# Fitting a nanobody to the helical face of a HEPN domain protein

The surface in question is a mostly helical face of a HEPN domain-containing protein from Enterobacterales, where charged, polar and hydrophobic side chains lie side by side. The binder is a 113-residue nanobody. All structures and outcomes here were computed, with each design judged at its predicted interface, and none was measured.

Target: MMPVTADDFLKSALSFEDCRHEMTLRNRVSRAYYGAYLLARDVQIASKIKAPNGRGGVHAQLIDYYRQEMNPEMGSVSQREIAGLLSMAKVLRTKADYKLNILIPASDGSTAVRCAQDVHLIIKNHG

Starting nanobody: DVQLVESGGGLVQPGGSLRLSCAASESNFGKFSRAWYRQGPGEQRELVAVIWLTGGTDYADSVKGRFTISRDNAKNMVYLLMSNLRPEDTAVYYCNRFNSDPWGQGTQVTVSS

This is the structural model for those sequences.
Amino acid sequence: MMPVTADDFLKSALSFEDCRHEMTLRNRVSRAYYGAYLLARDVQIASKIKAPNGRGGVHAQLIDYYRQEMNPEMGSVSQREIAGLLSMAKVLRTKADYKLNILIPASDGSTAVRCAQDVHLIIKNHG
Amino acid sequence: DVQLVESGGGLVQPGGSLRLSCAASESNFGKFSRAWYRQGPGEQRELVAVIWLTGGTDYADSVKGRFTISRDNAKNMVYLLMSNLRPEDTAVYYCNRFNSDPWGQGTQVTVSS
């Protein structure tokens, strides 16, 4: 039994109401990114095809899996769009999680959520 | 291979307008979300505007109400209409999918009196 799923992470991101508080905004960005990342990772694991080795660690490697269209059960356009969406959300999450000396723009929150929603939509429509 | 050609930049006075254009050579151009980015002197590339494949547009807070992104799928073109330009809009502007190599040469926009 799974205590949480990738969908729960996206639901958590959507549940933050007033993101004028800096940490609330940062939490929305981070939860949205992981909602997208974890679902995309589940799909890659289910394909039984390993993400390519590369620089940037496991996040960048998963993005490369999709950029290189390595899932034979998913269309080329869908995989490349997922790669782009994950790449954008990863940039926003890196700012939200690690850049302590800046205020992140409110638009980062809405962009990260939209990226995650679109990753989920693409994956659900392709199985 | 993808070639991205940005054009339409130039020197303009504060309060002026410019329309940037972006052409890509890839056959699936209209099947991706597209974005405009900009990079000012000594700055990192930042997202300016998005036109989502699934519909709608989004903008950086600094340009909301002044910039409009649009696309023409028949011509494989993305546009950025910039109005009421300010000196802080000075940058090289790039179009792309989301943070994806390769990048084009960009087009320089300079807002100066």
């Amino acid at each position: 039994m799974m205590p949480v799923t990738a969908d729960d992470f996206l639901k958590s991101a959507l549940s933050f109401e007033d993101c004028r508080h800096e940490m609330t905004l940062r939490n929305r960005v981070s939860r949205a990114y992981y909602g997208a990342y974890l679902l995309a990772r589940d799909v890659q694991i289910a394909s039984k095809i390993k993400a390519p080795n590369g620089r940037g660690g496991v996040h960048a490697q998963l993005i490369d899996y999709y950029r290189q269209e390595m899932n034979p059960e998913m269309g080329s356009v869908s995989q490349r769009e997922i790669a782009g969406l994950l790449s954008m959300a990863k940039v926003l999450r890196t700012k939200a999680d690690y850049k302590l000396n800046i205020l992140i723009p409110a638009s980062d929150g809405s962009t990260a959520v939209r990226c995650a929603q679109d990753v989920h939509l693409i994956i659900k429509n392709h199985g | 291979d993808v070639q991205l050609v940005e054009s339409g930049g130039g020197l303009v006075q504060p309060g002026g307008s410019l329309r940037l254009s972006c052409a890509a050579s890839e056959s699936n151009f209209g099947k991706f979300s597209r974005a405009w980015y900009r990079q000012g002197p000594g700055e990192q590339r930042e997202l300016v505007a998005v036109i989502w494949l699934t519909g709608g547009t989004d903008y950086a807070d600094s340009v909301k109400g002044r910039f409009t992104i649009s696309r023409d799928n028949a011509k494989n073109m993305v546009y950025l209409l910039m109005s009421n330009l300010r000196p802080e809009d000075t940058a090289v502007y790039y179009c792309n999918r989301f943070n994806s190599d390769p990048w084009g040469q960009g087009t320089q926009v300079t807002v100066s009196s």

Residues are numbered sequentially along each chain, without an antibody numbering scheme. In each round, a script mutated the best nanobody so far, called the template, and the variant was compared with it. The starting design could not be placed on the target with confidence.

## Round 1: serine 33 to leucine

Mutating serine 33 to leucine in CDR1 was computed to be unfavorable. A small polar side chain became a larger, greasy one, but neither design docked reliably, so no contact could explain this tentative result. The starting design remained the template.

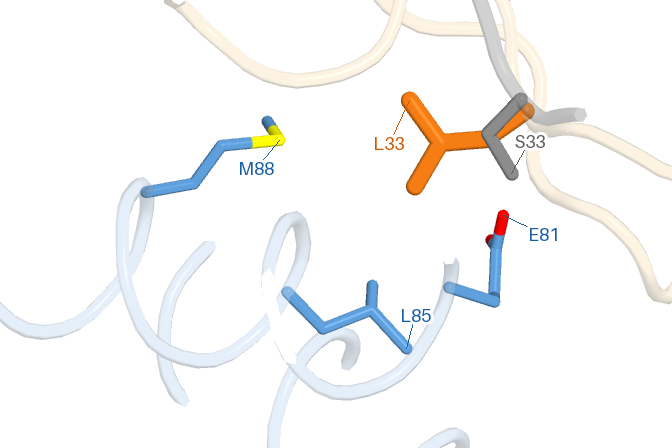
Serine 33 to leucine, with the old side chain in gray, the new one in orange and the target's Glu81, Leu85 and Met88 in blue. Dashes in these pictures mark polar contacts in a single prediction; the text follows the consensus of the predictions, so the two can differ.

## Round 2: phenylalanine 98 to lysine

With phenylalanine 98 changed to lysine in CDR3, predicted binding was weaker. The mutation traded an aromatic ring for a flexible positive charge. The nanobody's placement was still uncertain, which left the reason open, and Phe98 stayed.

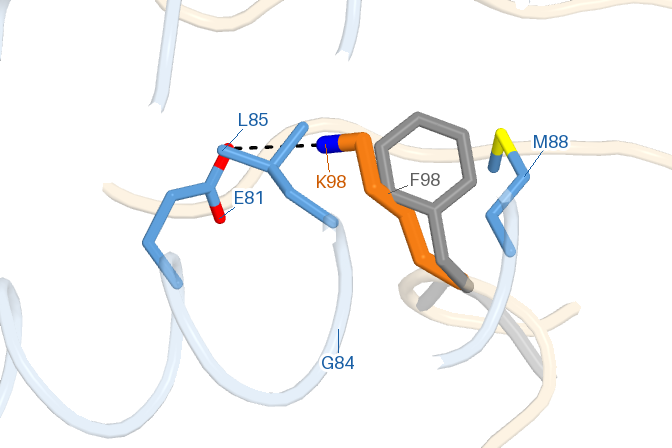
Phenylalanine 98 to lysine, shown with the target's Glu81, Gly84, Leu85 and Met88.

## Round 3: asparagine 28 to histidine, tryptophan 52 to glutamine

Asparagine 28 to histidine in CDR1, together with tryptophan 52 to glutamine in CDR2, was computed to be unfavorable. Without a dependable complex on either side of the comparison, neither mutation could be blamed. Both were dropped.

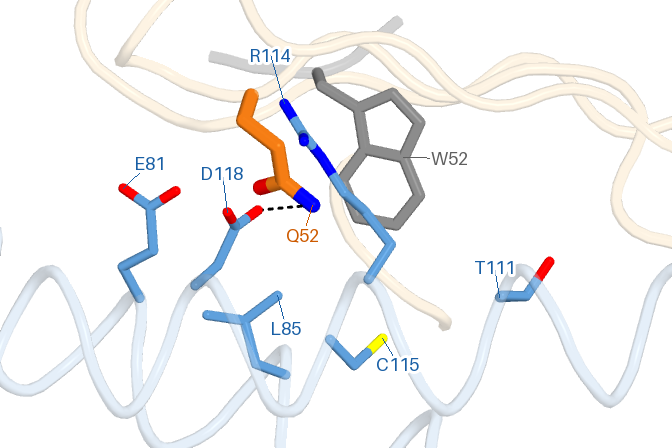
Tryptophan 52 to glutamine, shown with the target's Glu81, Leu85, Thr111, Arg114, Cys115 and Asp118.

## Round 4: phenylalanine 32 to tyrosine

Changing phenylalanine 32 to tyrosine in CDR1 made predicted binding stronger. The nanobody now settled into a credible position, with Tyr32 against the target's Val77 and Arg80. Tyrosine keeps the ring and adds a hydroxyl, which plausibly suited a spot that is partly greasy and partly charged. This variant became the template.

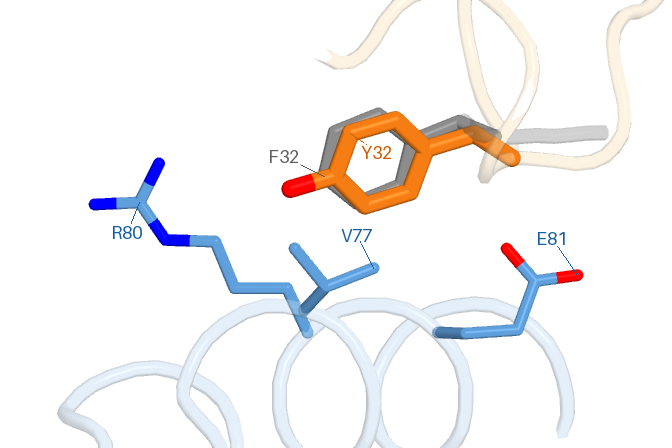
Phenylalanine 32 to tyrosine, shown with the target's Val77, Arg80 and Glu81.

## Round 5: aspartate 58 to asparagine

Aspartate 58 to asparagine, in CDR2, was computed to be favorable. The aspartate had no lasting partner, whereas Asn58 hydrogen-bonded to the target's Thr111. The nanobody's Val50 also met the target's Met88, and the backbone of its Asp61 bonded to the target's Ser107.

Asparagine is about the size of aspartate but is neutral and can donate hydrogen bonds, which may have let this region sit closer. The mutation was carried forward.

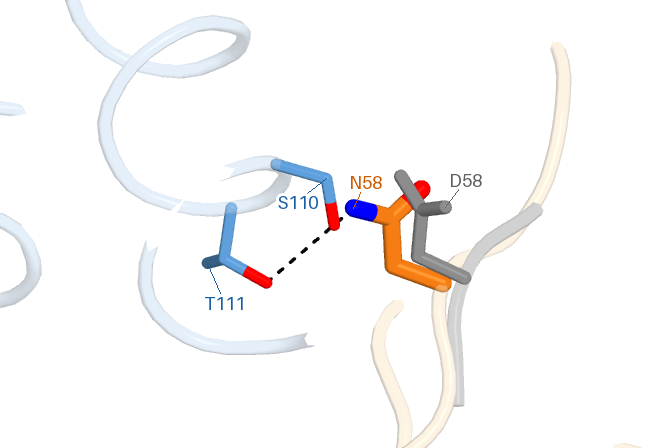
Aspartate 58 to asparagine, shown with the target's Ser110 and Thr111.

## Round 6: leucine 53 to arginine

Predicted binding was weaker when leucine 53 in CDR2 became arginine. Leu53 had rested against the target's Glu81, so a salt bridge might have seemed likely. Instead, the nanobody docked differently, and Arg53 lay against the target's terminal His126 and Gly127, hydrogen-bonding to the His126 backbone. The template kept its leucine.

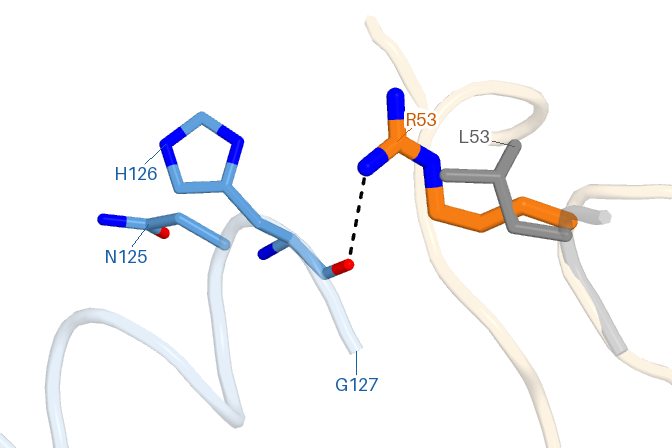
Leucine 53 to arginine, with the old binder laid onto the new pose beside the target's Asn125, His126 and Gly127.

## Round 7: asparagine 58 to tyrosine

Replacing asparagine 58 with tyrosine made predicted binding much weaker. Asn58 had bonded to the target's Thr111, while the variant had no trustworthy placement at all. The ring was probably too large for a site that had accepted a compact amide, and the mutation was discarded.

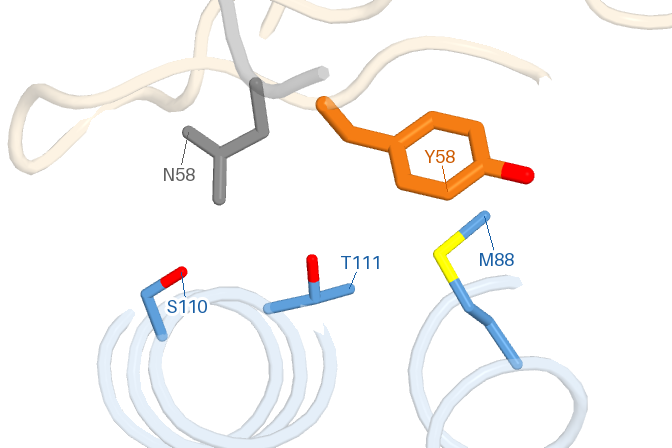
Asparagine 58 to tyrosine, shown with the target's Met88, Ser110 and Thr111.

## Round 8: tyrosine 32 to arginine, serine 33 to glycine

Tyrosine 32 to arginine and serine 33 to glycine, made together in CDR1, were computed to be highly unfavorable. In the template, Tyr32 lay across the target's Val77, Arg80 and Glu81, while Ser33 bonded to Glu81 through both side chain and backbone. The variant no longer docked convincingly.

Arginine could have been repelled by the target's Arg80, and glycine removed a hydroxyl while probably loosening the loop. Either might have been responsible, and neither was kept.

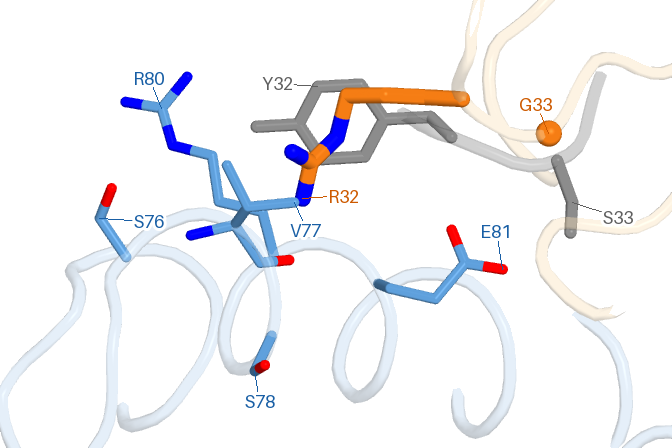
Tyrosine 32 to arginine and serine 33 to glycine, with the variant laid onto the earlier design's pose beside the target's Ser76, Val77, Ser78, Arg80 and Glu81.

## Round 9: lysine 31 to histidine, asparagine 99 to aspartate

Lysine 31 to histidine in CDR1, with asparagine 99 to aspartate in CDR3, left predicted binding essentially unchanged. His31 leaned on the target's Val77 as the lysine had, and Asp99, like the asparagine, only grazed the target's Ser87 and Val91. The nanobody's Asn28 slipped away from Val77. Neither new side chain found a new partner, and the template stood.

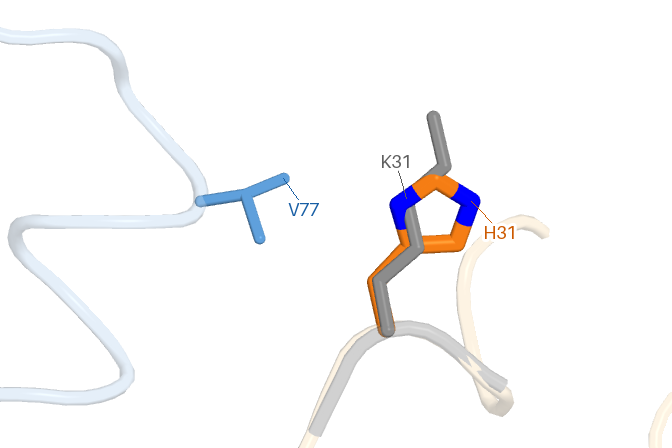
Lysine 31 to histidine, shown with the target's Val77.

## Round 10: asparagine 58 to histidine

Asparagine 58 to histidine was computed to be very unfavorable. The complex became uncertain, with nothing dependable in place of the bond to the target's Thr111. Histidine can donate and accept hydrogen bonds, so polarity alone appeared insufficient. Together with the aspartate and tyrosine results, this suggested a need for a small, neutral side chain. Asn58 stayed.

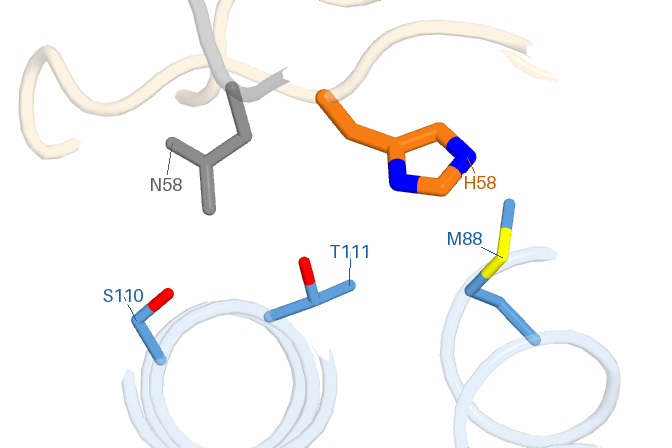
Asparagine 58 to histidine, shown with the target's Met88, Ser110 and Thr111.

## Round 11: threonine 54 to aspartate, tyrosine 59 to serine

Predicted binding grew stronger with threonine 54 to aspartate and tyrosine 59 to serine, both in CDR2. Thr54 had hydrogen-bonded to the target's Arg114 and Asp118, whereas Asp54 formed a salt bridge with Arg114. The backbone of the nanobody's Gly55 lost its bond to that arginine, and position 59 only brushed the target's Ser107 before and after.

The charge pair was the most visible gain, though the two mutations were never tested apart. Both entered the template.

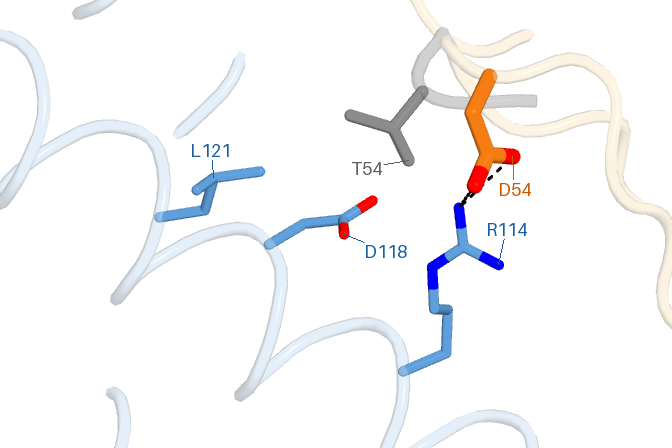
Threonine 54 to aspartate, shown with the target's Arg114, Asp118 and Leu121.

## Round 12: serine 33 to glutamine

When serine 33 became glutamine, predicted binding was far weaker. The longer side chain lay against the target's Leu85, and the position lost its hydrogen bonding to Glu81. The nanobody's Phe98 left the target's Leu85 and Met88 for Arg80 and Ser87, while its Tyr32 gained a bond to Arg80.

Those new contacts apparently could not replace the short serine's close fit to Glu81, so Ser33 was retained.

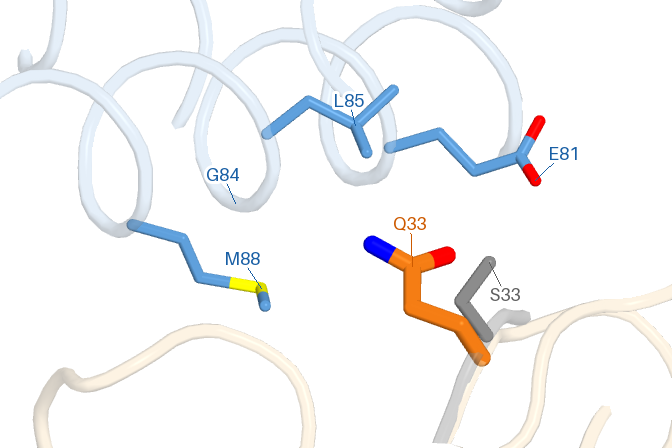
Serine 33 to glutamine, shown with the target's Glu81, Gly84, Leu85 and Met88.

## Round 13: leucine 53 to aspartate

Leucine 53 to aspartate was computed to be roughly neutral. Where leucine had touched the target's Glu81, aspartate put a negative charge close to both Glu81 and Asp118. Elsewhere, the nanobody's Leu47 reached the target's Leu92, its Asn99 met Val91, and its Phe98 moved from Leu85 and Met88 to Ala83. These shifts may have offset the expected repulsion. The template did not change.

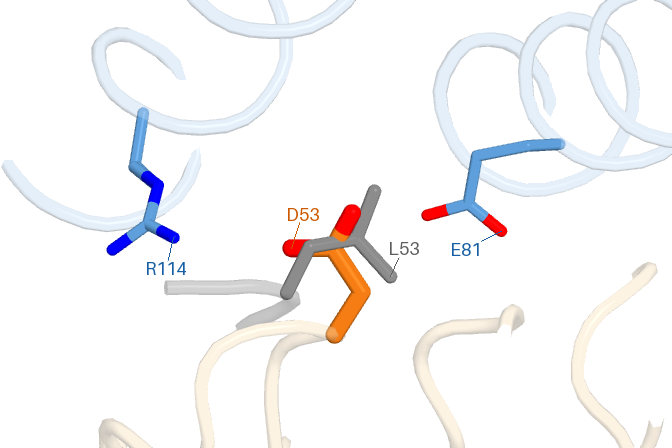
Leucine 53 to aspartate, shown with the target's Glu81 and Arg114.

## Round 14: tryptophan 52 to phenylalanine, asparagine 99 to aspartate

Tryptophan 52 to phenylalanine in CDR2, paired with asparagine 99 to aspartate in CDR3, gave stronger predicted binding. Phe52 kept the tryptophan's contacts with the target's Leu85, Arg114 and Cys115 but gave up Thr111. Asn99 had hardly reached the target, whereas Asp99 formed a salt bridge with its Lys90 and a backbone hydrogen bond to its Ser87. The nanobody's Leu47 gained the target's Leu92, and its Phe98 exchanged Leu85 and Met88 for Arg67 and Ala83.

Asp99 had made no such bridge in round 9, so its value seemed to depend on its surroundings. The smaller ring at 52 may have helped the nanobody reseat, but neither mutation could be credited alone. Both were carried forward.

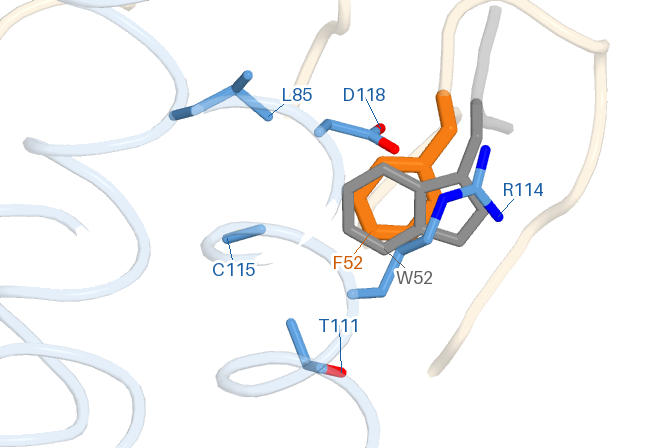
Tryptophan 52 to phenylalanine, shown with the target's Leu85, Thr111, Arg114, Cys115 and Asp118.

## Round 15: lysine 31 to arginine, glycine 56 to phenylalanine

Combining lysine 31 to arginine in CDR1 with glycine 56 to phenylalanine in CDR2 was computed to be strongly unfavorable. Arg31 kept the contact with the target's Val77, and Phe56 reached its Arg114, where glycine had no steady partner.

However, the nanobody's Asp61 lost its hydrogen bonding to the target's Ser107, its Leu47 left Leu92, and its Phe98 returned to Leu85 and Met88. A local gain seemed to have unsettled the framework contacts, and the pair was dropped.

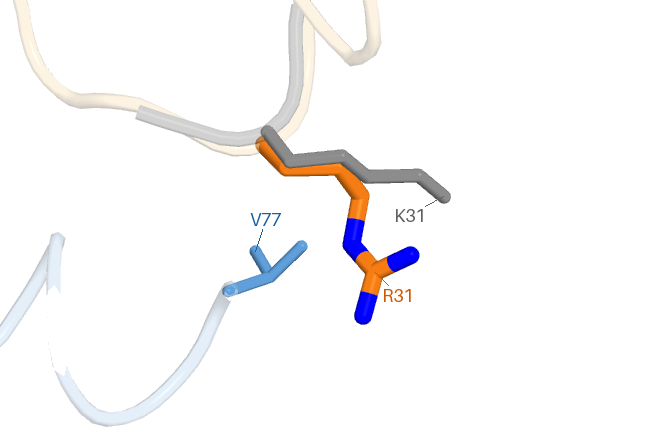
Lysine 31 to arginine, shown with the target's Val77.

## Round 16: aspartate 54 to valine, aspartate 101 to serine

Aspartate 54 to valine in CDR2 and aspartate 101 to serine in CDR3 together made predicted binding weaker. The aspartates had formed salt bridges with the target's Arg114 and Arg67, respectively. Val54 instead touched the target's Leu121, and Ser101 found no consistent partner.

The nanobody shifted, its Leu47, Val50 and Asp61 losing contacts while its Phe98 regained the target's Leu85 and Met88. The lost charge pairs were a likely cause, though their shares could not be separated. Both aspartates stayed.

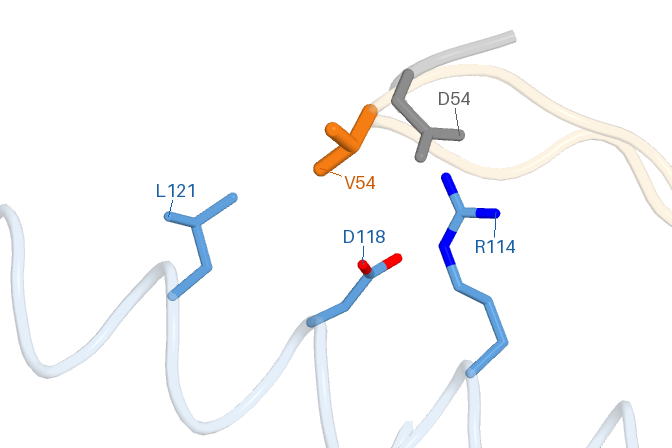
Aspartate 54 to valine, with the old binder laid onto the new pose beside the target's Arg114, Asp118 and Leu121.

## Round 17: glycine 56 to phenylalanine

On its own, glycine 56 to phenylalanine left predicted binding much weaker. Although Gly56 had no steady contact to lose, the variant could not be docked with confidence, so this mutation could have accounted for round 15. Glycine may allow a backbone turn or a close approach that a bulky residue hinders. It remained in the template.

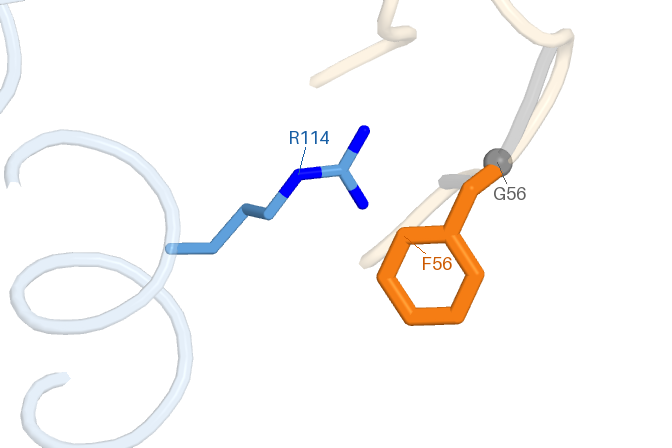
Glycine 56 to phenylalanine, with the variant laid onto the earlier design's pose beside the target's Arg114.

## Round 18: serine 33 to asparagine

Serine 33 to asparagine was computed to be highly unfavorable. Asn33 still hydrogen-bonded to the target's Glu81 through its side chain, but the backbone bond disappeared. The neighboring Tyr32 lifted off the target's Val77 and Glu81 while gaining a bond to Arg80. The nanobody's Leu47 lost the target's Leu92, and its Phe98 moved back onto Leu85 and Met88. Even a modestly larger side chain seemed to displace CDR1, and Ser33 was kept.

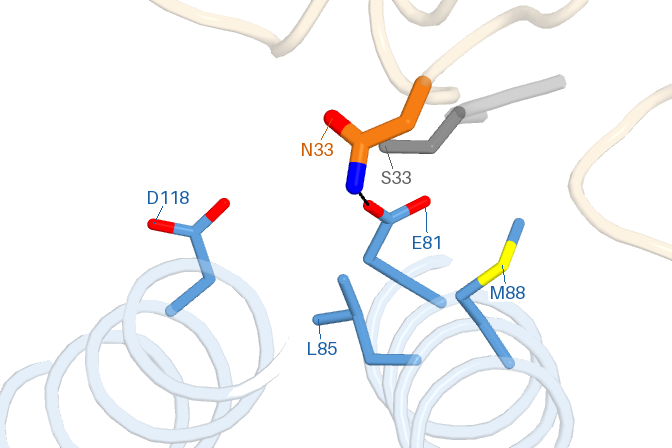
Serine 33 to asparagine, shown with the target's Glu81, Leu85, Met88 and Asp118.

## What this target wants from a binder

The best design overall came from round 14, with a confidently modelled interface and far stronger predicted binding than the start. It carried Tyr32, Phe52, Asp54, Asn58, Ser59 and Asp99 in place of the original residues.

Final nanobody: DVQLVESGGGLVQPGGSLRLSCAASESNFGKYSRAWYRQGPGEQRELVAVIFLDGGTNSADSVKGRFTISRDNAKNMVYLLMSNLRPEDTAVYYCNRFDSDPWGQGTQVTVSS

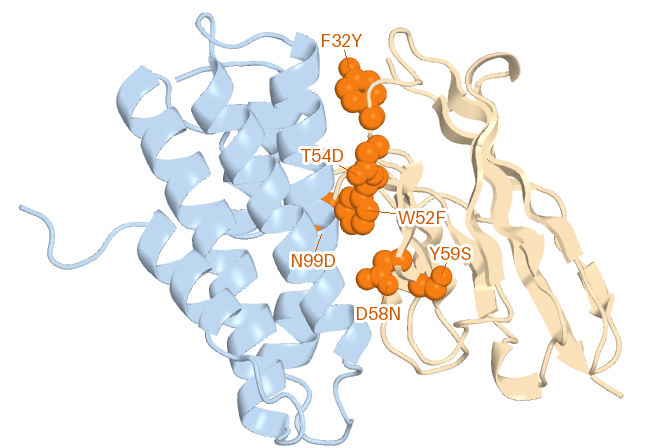
The whole final complex, with the target in pale blue, the binder in pale orange and the side chains that differ from the start as orange spheres.

In CDR1, the predictions favored tyrosine at 32, covering the target's Val77, Arg80 and Glu81, and serine at 33, holding Glu81 through side chain and backbone. In CDR2, they favored a compact neutral amide at 58, bonding to the target's Ser107, Ser110 and Thr111. The preferred design also had an aromatic ring at 52, against the target's Leu85, Arg114 and Cys115.

Acidic side chains at 54, 99 and 101 paired with the target's Arg114, Lys90 and Arg67, respectively, though their support came only from double mutations. The nanobody's Phe98 covered the target's Ala83 and Gly84. Its Ala35, Tyr37, Leu47 and Val50 met the hydrophobic patch of Met88, Val91 and Leu92, and its Asp61 bonded to the backbone of the target's Ala106 and Ser107.

The predictions argued against larger side chains at 33, rings at 56 or 58, arginine at 53, and removing the acids at 54 and 101 together. Above all, they favored side chains that fitted their own patch while leaving the rest of the nanobody seated.